The target was a peroxiredoxin from a Candidatus Bathyarchaeota archaeon.

Target sequence: MNILFAVSSPRILVHLMGMVRAAKDRGHEVVIFFNEESVKLLTQYPMLTELDVEMLACQTTCTYLGIEEKDLIPGARMTSMAEMVMLIEEKERTLFLG

Starting nanobody binder, numbered sequentially rather than by an antibody scheme: QVQLVESGGALVQPGGSLRLSCAASGFTWRVLQMSWYRQAPGKEREWVAAIIARTGYTSYEDSVKGRFTISRDDARNTVYLQMNSLKPEDTAVYYCARVVMDGDQDYGYWGQGTQVTVSS

Here is the predicted structure of the unmutated complex.
């Protein structure tokens, strides 16, 4: 199953990690989209690279917070609003975590 | 009980160096990440550096890149912050932090801080 985790709050880091590990243990393909303040997780928590999933940061929010792509942990990249809409449409399930 | 204890904070002149240590005591499960934060008076706590426990991969806040180095000694359960070319704007209380995993749950721990003052 292809699952998108849409995250908006940094407060749910521990919960997010647990849910992603559980999904991968069940053989699902996971992408995480970070929005709003949660994009800061992609600068401060390189341990997220160990989840071995695609990690996307909202480009608009990163620009607002002064975060450049070079500041993101390895394996993370910025994405446009158009790409995000396409991901939501193409994934079998989207989970919104706030 | 898990405790994180920072040490090594001091008063130094601009351009000086310090090495901070953070030793963990008590029972510790699997460590995922060790980090340093700092908080200047009247400001929010800000992230400084992180190291992944398993791989040793390091990451730094832009203003300290090239001047600060995070490292660890797994045998002593200790993380370090080597601070070179210190500037007055580095003045802050420095805190270490850890994210650990106990079974299927993750926990965050913080130290009590050590004061670094950079002034002429």
């Amino acid at each position: 199953m292809n699952i998108l985790f849409a995250v908006s709050s940094p407060r749910i880091l521990v919960h997010l990690m647990g849910m992603v590990r559980a999904a991968k243990d069940r053989g699902h393909e996971v992408v995480i989209f970070f929005n709003e303040e949660s994009v800061k997780l992609l600068t401060q928590y390189p341990m997220l690279t160990e989840l071995d999933v695609e990690m996307l940061a909202c480009q608009t929010t990163c620009t607002y917070l002064g975060i450049e792509e070079k500041d993101l942990i390895p394996g993370a990249r910025m994405t446009s609003m158009a790409e995000m809409v396409m991901l939501i449409e193409e994934k079998e399930r989207t989970l919104f975590l706030g | 009980q898990v405790q994180l204890v920072e040490s090594g904070g001091a008063l130094v002149q601009p351009g000086g160096s310090l090495r901070l240590s953070c030793a963990a005591s008590g029972f510790t499960w699997r460590v995922l990440q060790m980090s340093w934060y700092r908080q200047a008076p009247g400001k929010e706590r800000e992230w400084v550096a992180a190291i992944i426990a398993r791989t040793g991969y390091t990451s730094y806040e832009d203003s300290v890149k090239g001047r600060f180095t995070i490292s660890r000694d797994d045998a002593r359960n200790t993380v370090y912050l080597q601070m070179n070319s210190l500037k007055p704007e580095d003045t802050a209380v420095y805190y270490c932090a850890r994210v650990v995993m106990d079974g299927d749950q993750d926990y965050g721990y913080w130290g009590q801080g050590t004061q670094v003052t950079v002034s002429s």

All structures and binding effects here were computed, and confirming them would take experiments.

## Position 99

The calculation disfavored p.Val99Tyr in CDR3. Valine had rested against the target's Met47, while the tyrosine variant could not be placed reliably, leaving no contacts to explain the result.

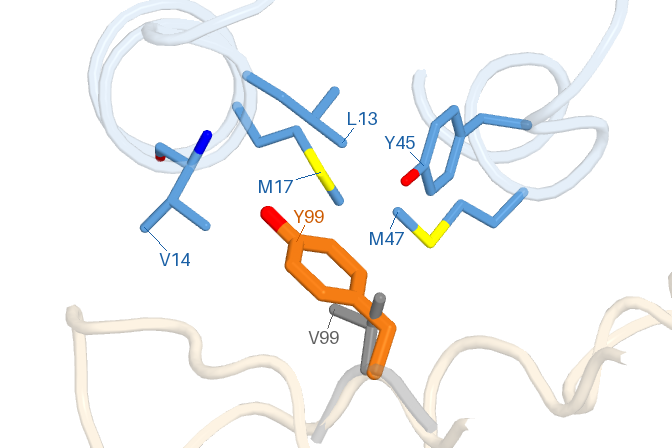
The p.Val99Tyr edit overlaid on the earlier pose, with the old side chain gray, the new one orange and target residues, including Tyr45 and Met47, blue. Here and below, any dashes link polar atoms that lie close in one sampled model; some don't hold up in repeat predictions, and the text doesn't count them.

## Position 52

In CDR2, p.Ile52Ala brought a predicted gain and became the incumbent. Isoleucine had touched target Pro46, Met47 and Glu50; alanine kept only Pro46. Elsewhere, binder Leu32 met target Met47, binder Ser59 hydrogen-bonded to the target's Thr43 backbone, and binder Lys65 formed a salt bridge with target Asp71. The smaller side chain may have let the surfaces settle together.

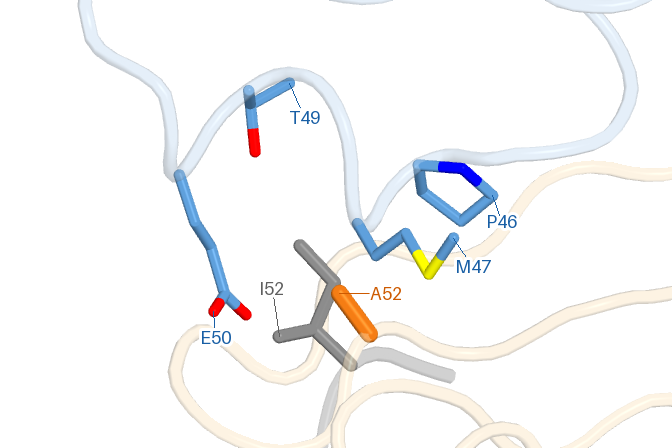
The p.Ile52Ala edit beside target Pro46, Met47 and Glu50.

## Position 32

The CDR1 edit p.Leu32Ile ranked worse. Leucine had leaned on target Met47, and its replacement gave no dependable pose. Branching closer to the backbone may have fitted poorly.

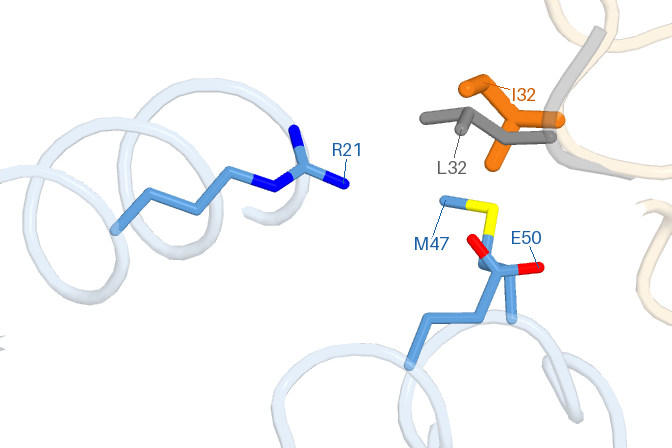
The p.Leu32Ile edit near target Arg21, Met47 and Glu50.

## Positions 29 and 52

Together, p.Trp29Gly and p.Ala52Asn produced a large predicted loss. The binder's Trp29, in CDR1, had made no stable contact, whereas its Ala52 had touched target Pro46. No reliable pose emerged, and this variant alone could not separate the edits.

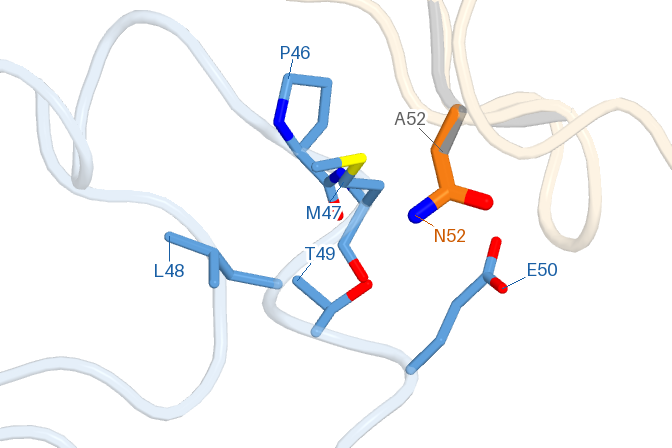
The p.Ala52Asn edit overlaid on the earlier pose near target Pro46 and Met47.

## Position 101

With p.Met101Leu in CDR3, predicted affinity was essentially unchanged, and the incumbent stayed. Methionine had lain against target Arg21, which leucine only grazed, suggesting that close packing there mattered little.

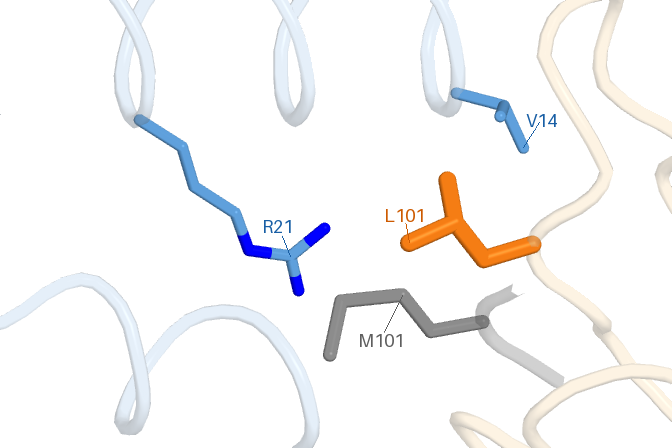
The p.Met101Leu edit with target Val14 and Arg21.

## Position 59

The CDR2 edit p.Ser59Asp was strongly disfavored by the calculation. Serine had hydrogen-bonded to the backbone of target Thr43. The new pose was uncertain, but aspartate adds a charge and lacks serine's hydrogen-bond donor, and either could have been costly.

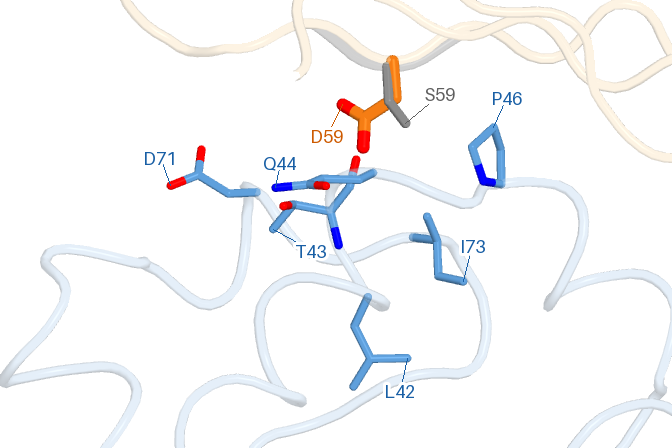
The p.Ser59Asp edit overlaid on the earlier pose near target Thr43 and Asp71.

## Position 29

On its own, p.Trp29Gly ranked better and joined Ala52 in the incumbent. Neither tryptophan nor glycine touched the target consistently, so contacts did not explain the result. It did point to asparagine as the likely problem in the earlier pair.

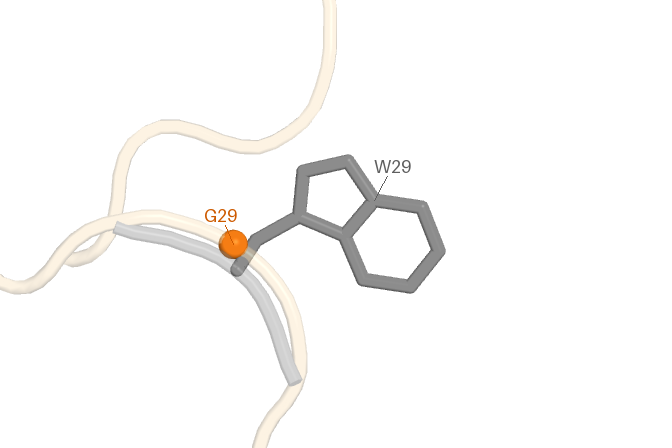
The p.Trp29Gly edit, with no target residue close enough to draw.

## Positions 30 and 33

Predicted affinity was far lower with p.Arg30Gln and p.Gln33Phe, both in CDR1. Arginine had formed a salt bridge with target Glu50. Glutamine had hydrogen-bonded to the target backbone at Gln44 and Met47 while nestling against Tyr45, Pro46 and Met47. The pair removed both a charge and a hydrogen-bonding amide and gave no trustworthy pose, so neither edit could be singled out.

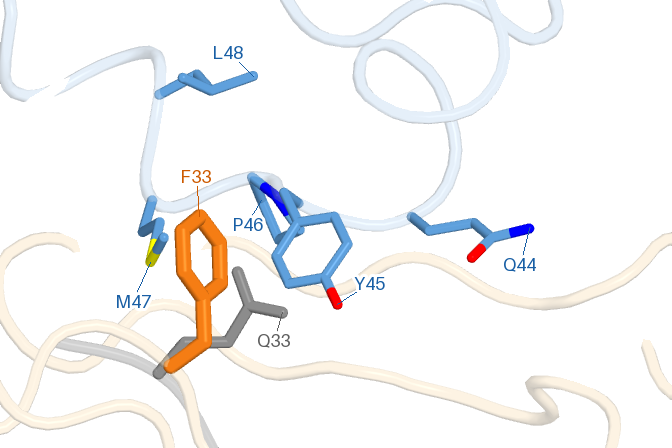
The p.Gln33Phe edit overlaid on the earlier pose near target Gln44, Tyr45, Pro46 and Met47.

## Positions 101 and 106

Combining p.Met101Leu and p.Asp106Val in CDR3 gave a predicted loss. Leucine preserved the contact with target Arg21. Valine touched target Val14, as aspartate had, but could not replace its salt bridge to Arg21. That was a plausible cost, though the edits were not separated here.

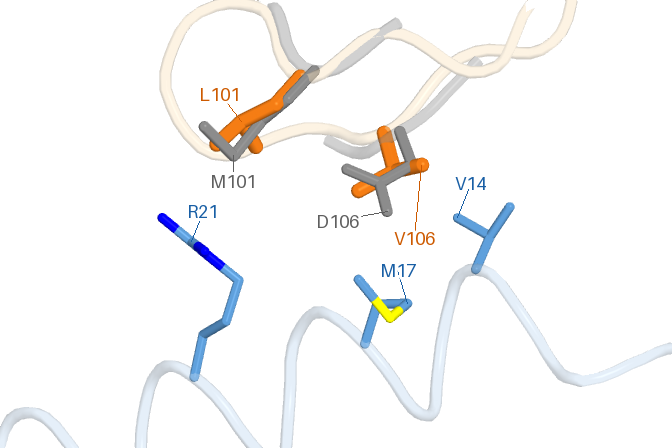
The p.Met101Leu and p.Asp106Val edits with target Val14, Met17 and Arg21.

## Position 106

The p.Asp106Trp variant ranked worse. Tryptophan reached beyond target Val14 to Met17 and Met47, but target Arg21 lost both its salt bridge and its contact with binder Met101. The wider hydrophobic contact apparently did not compensate.

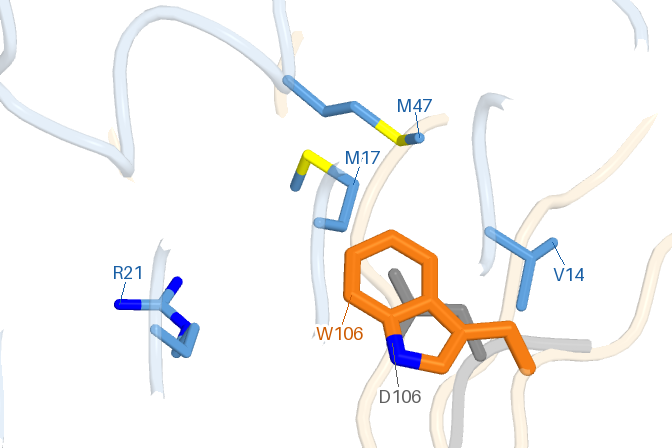
The p.Asp106Trp edit among target Val14, Met17, Arg21 and Met47.

## Positions 99 and 101

The calculation favored p.Val99Tyr with p.Met101Leu, and both entered the incumbent. Tyrosine retained valine's contact with target Met47 and added packing and a hydrogen bond with target Tyr45, as suits a ring bearing a hydroxyl. Leucine stayed against target Arg21. Tyrosine had been disfavored in the starting design, so its effect seemed to depend on the surrounding edits.

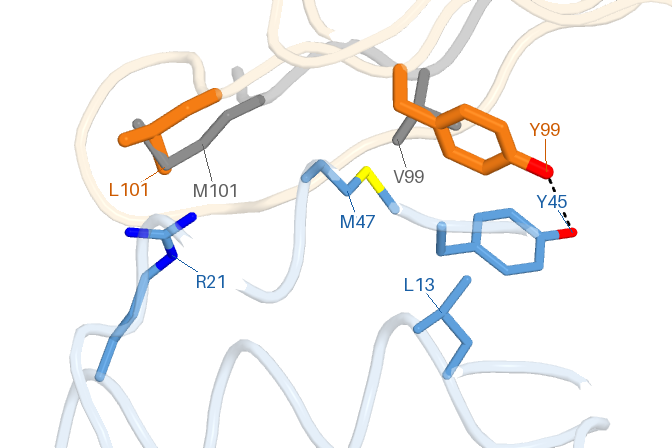
The p.Val99Tyr and p.Met101Leu edits with target Arg21, Tyr45 and Met47.

## Position 52

Tested alone, p.Ala52Asn ranked far worse. Alanine had sat against target Pro46, and asparagine left the binder without a convincing placement. A larger, polar group probably suited that nonpolar ring poorly.

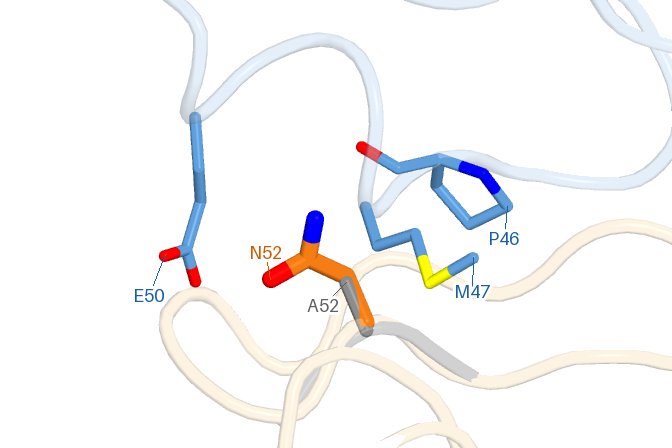
The p.Ala52Asn edit overlaid on the earlier pose beside target Pro46, Met47 and Glu50.

## Position 101

Predicted affinity was lower after p.Leu101Asp. Aspartate exchanged leucine's packing against target Arg21 for a salt bridge with it. Pairing the charges may not have repaid the cost of stripping water from them.

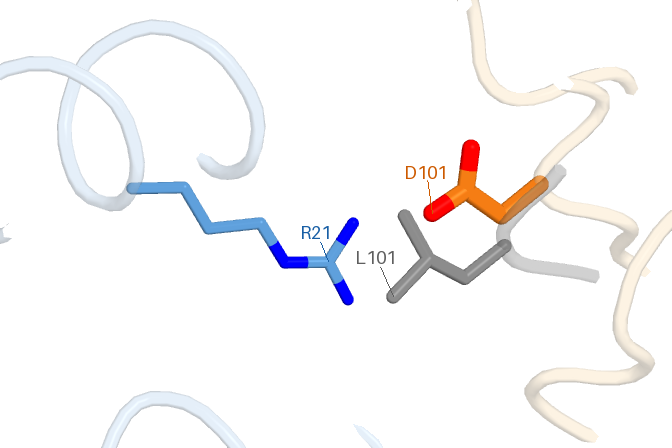
The p.Leu101Asp edit beside target Arg21.

## Position 32

A large predicted loss followed p.Leu32Trp. Tryptophan kept leucine's contact with target Met47 and added Met17 and Glu50. Target Glu50 also gained contact with binder Ala52 and hydrogen bonds to the binder backbone at Ala53 and Arg54. However, binder Tyr99 lost its hydrogen bond to target Tyr45. The bulky ring may have shifted the interface into a poorer arrangement despite the added contacts.

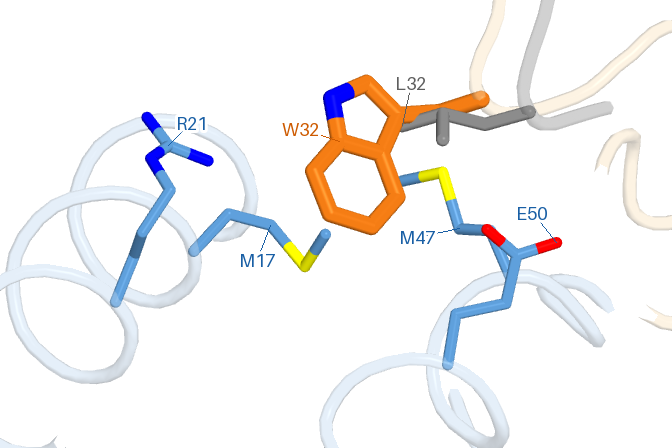
The p.Leu32Trp edit among target Met17, Met47 and Glu50.

## Position 52

The calculation strongly disfavored p.Ala52Met. Alanine's contact with target Pro46 gave way to an unresolved pose. With isoleucine, asparagine and methionine all ranking below alanine, limited room seemed a better explanation than polarity alone.

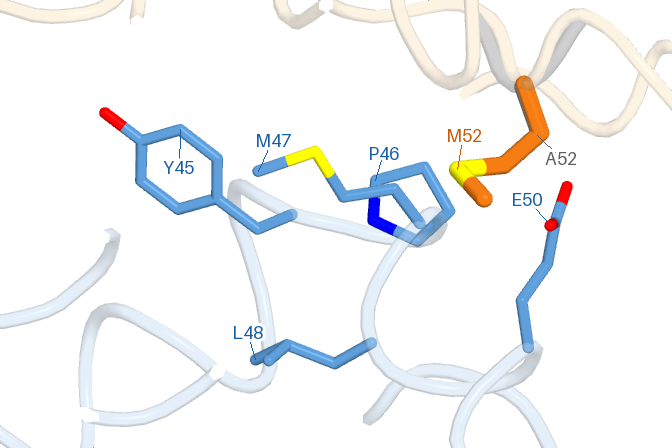
The p.Ala52Met edit overlaid on the earlier pose near target Pro46, Met47 and Glu50.

## Position 57

In CDR2, p.Tyr57Leu ranked about level with the incumbent, which was retained. Tyrosine had spanned target Pro46, Ile73 and Pro74, while leucine reached only Pro74. The ring's extra contacts appeared dispensable.

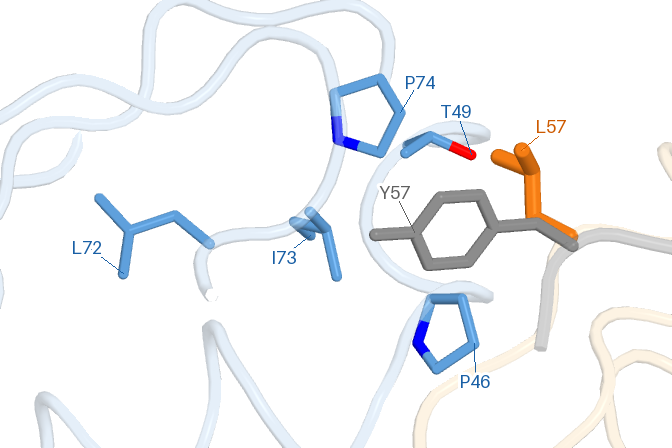
The p.Tyr57Leu edit with target Pro46, Ile73 and Pro74.

## Position 106

Predicted affinity was higher with p.Asp106Val, which was carried forward. Aspartate had touched target Met17 and paired with Arg21. Valine gave up that salt bridge but contacted both Val14 and Met17, a hydrophobic patch suited to its side chain. This variant differed from the disfavored Leu101 and Val106 combination only in having Tyr99, suggesting that the binder's tyrosine made the trade worthwhile.

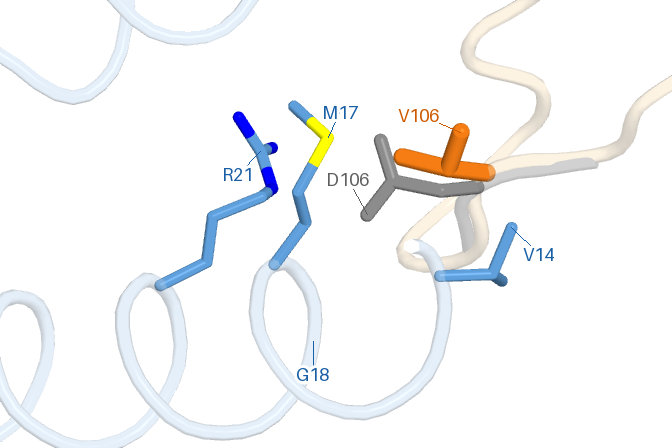
The p.Asp106Val edit with target Val14, Met17 and Arg21.

## Position 33

The p.Gln33Tyr variant ranked far worse. Glutamine had hydrogen-bonded to the target backbone at Gln44 and Met47, and tyrosine yielded no credible pose. An aromatic ring probably could not reproduce the amide's fit, consistent with the earlier variant containing phenylalanine.

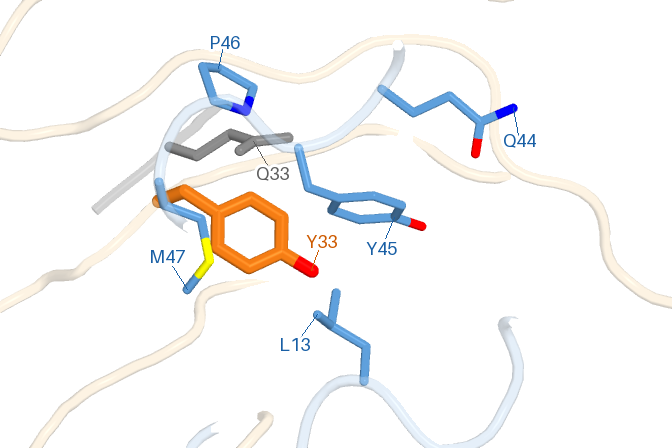
The p.Gln33Tyr edit overlaid on the earlier pose near target Gln44, Tyr45, Pro46 and Met47.

## What the target wants

The best design carried p.Trp29Gly, p.Ile52Ala, p.Val99Tyr, p.Met101Leu and p.Asp106Val. It ranked far better than the start, with a confidently predicted interface.

Final sequence: QVQLVESGGALVQPGGSLRLSCAASGFTGRVLQMSWYRQAPGKEREWVAAIAARTGYTSYEDSVKGRFTISRDDARNTVYLQMNSLKPEDTAVYYCARYVLDGDQVYGYWGQGTQVTVSS

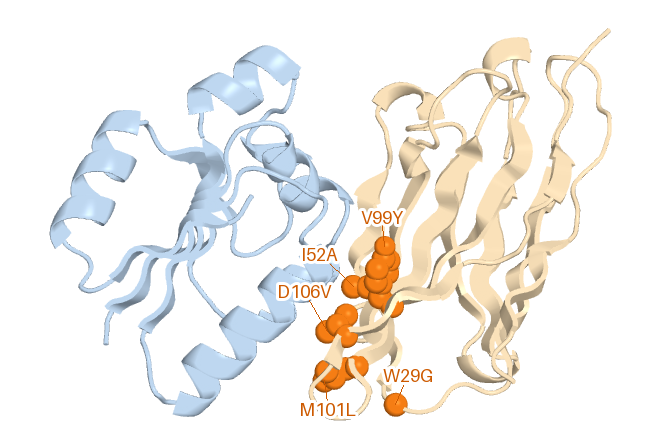
The final complex, with the target pale blue, the binder pale orange and side chains that differ from the start as orange spheres.

The predictions favored a close fit around the target's stretch from Thr43 to Met47. On the binder, that meant Gln33 and Ser59 for hydrogen bonds to the target backbone, a small Ala52 against target Pro46, and Leu32 against target Met47. With the other edits present, binder Tyr99 joined framework Tyr37 in hydrogen-bonding to target Tyr45. Salt bridges linked binder Arg30 and Arg54 to target Glu50, and binder Lys65 to target Asp71.

Along the target helix bearing Val14, Met17 and Arg21, the predictions favored leucine or methionine at binder position 101 and, alongside Tyr99, valine at 106. Position 57 tolerated leucine, and glycine was preferred at 29 for reasons the contacts did not reveal. The calculation argued against larger residues at 52, aromatics at 33, isoleucine or tryptophan at 32, tryptophan at 106, and aspartate at 59 or 101.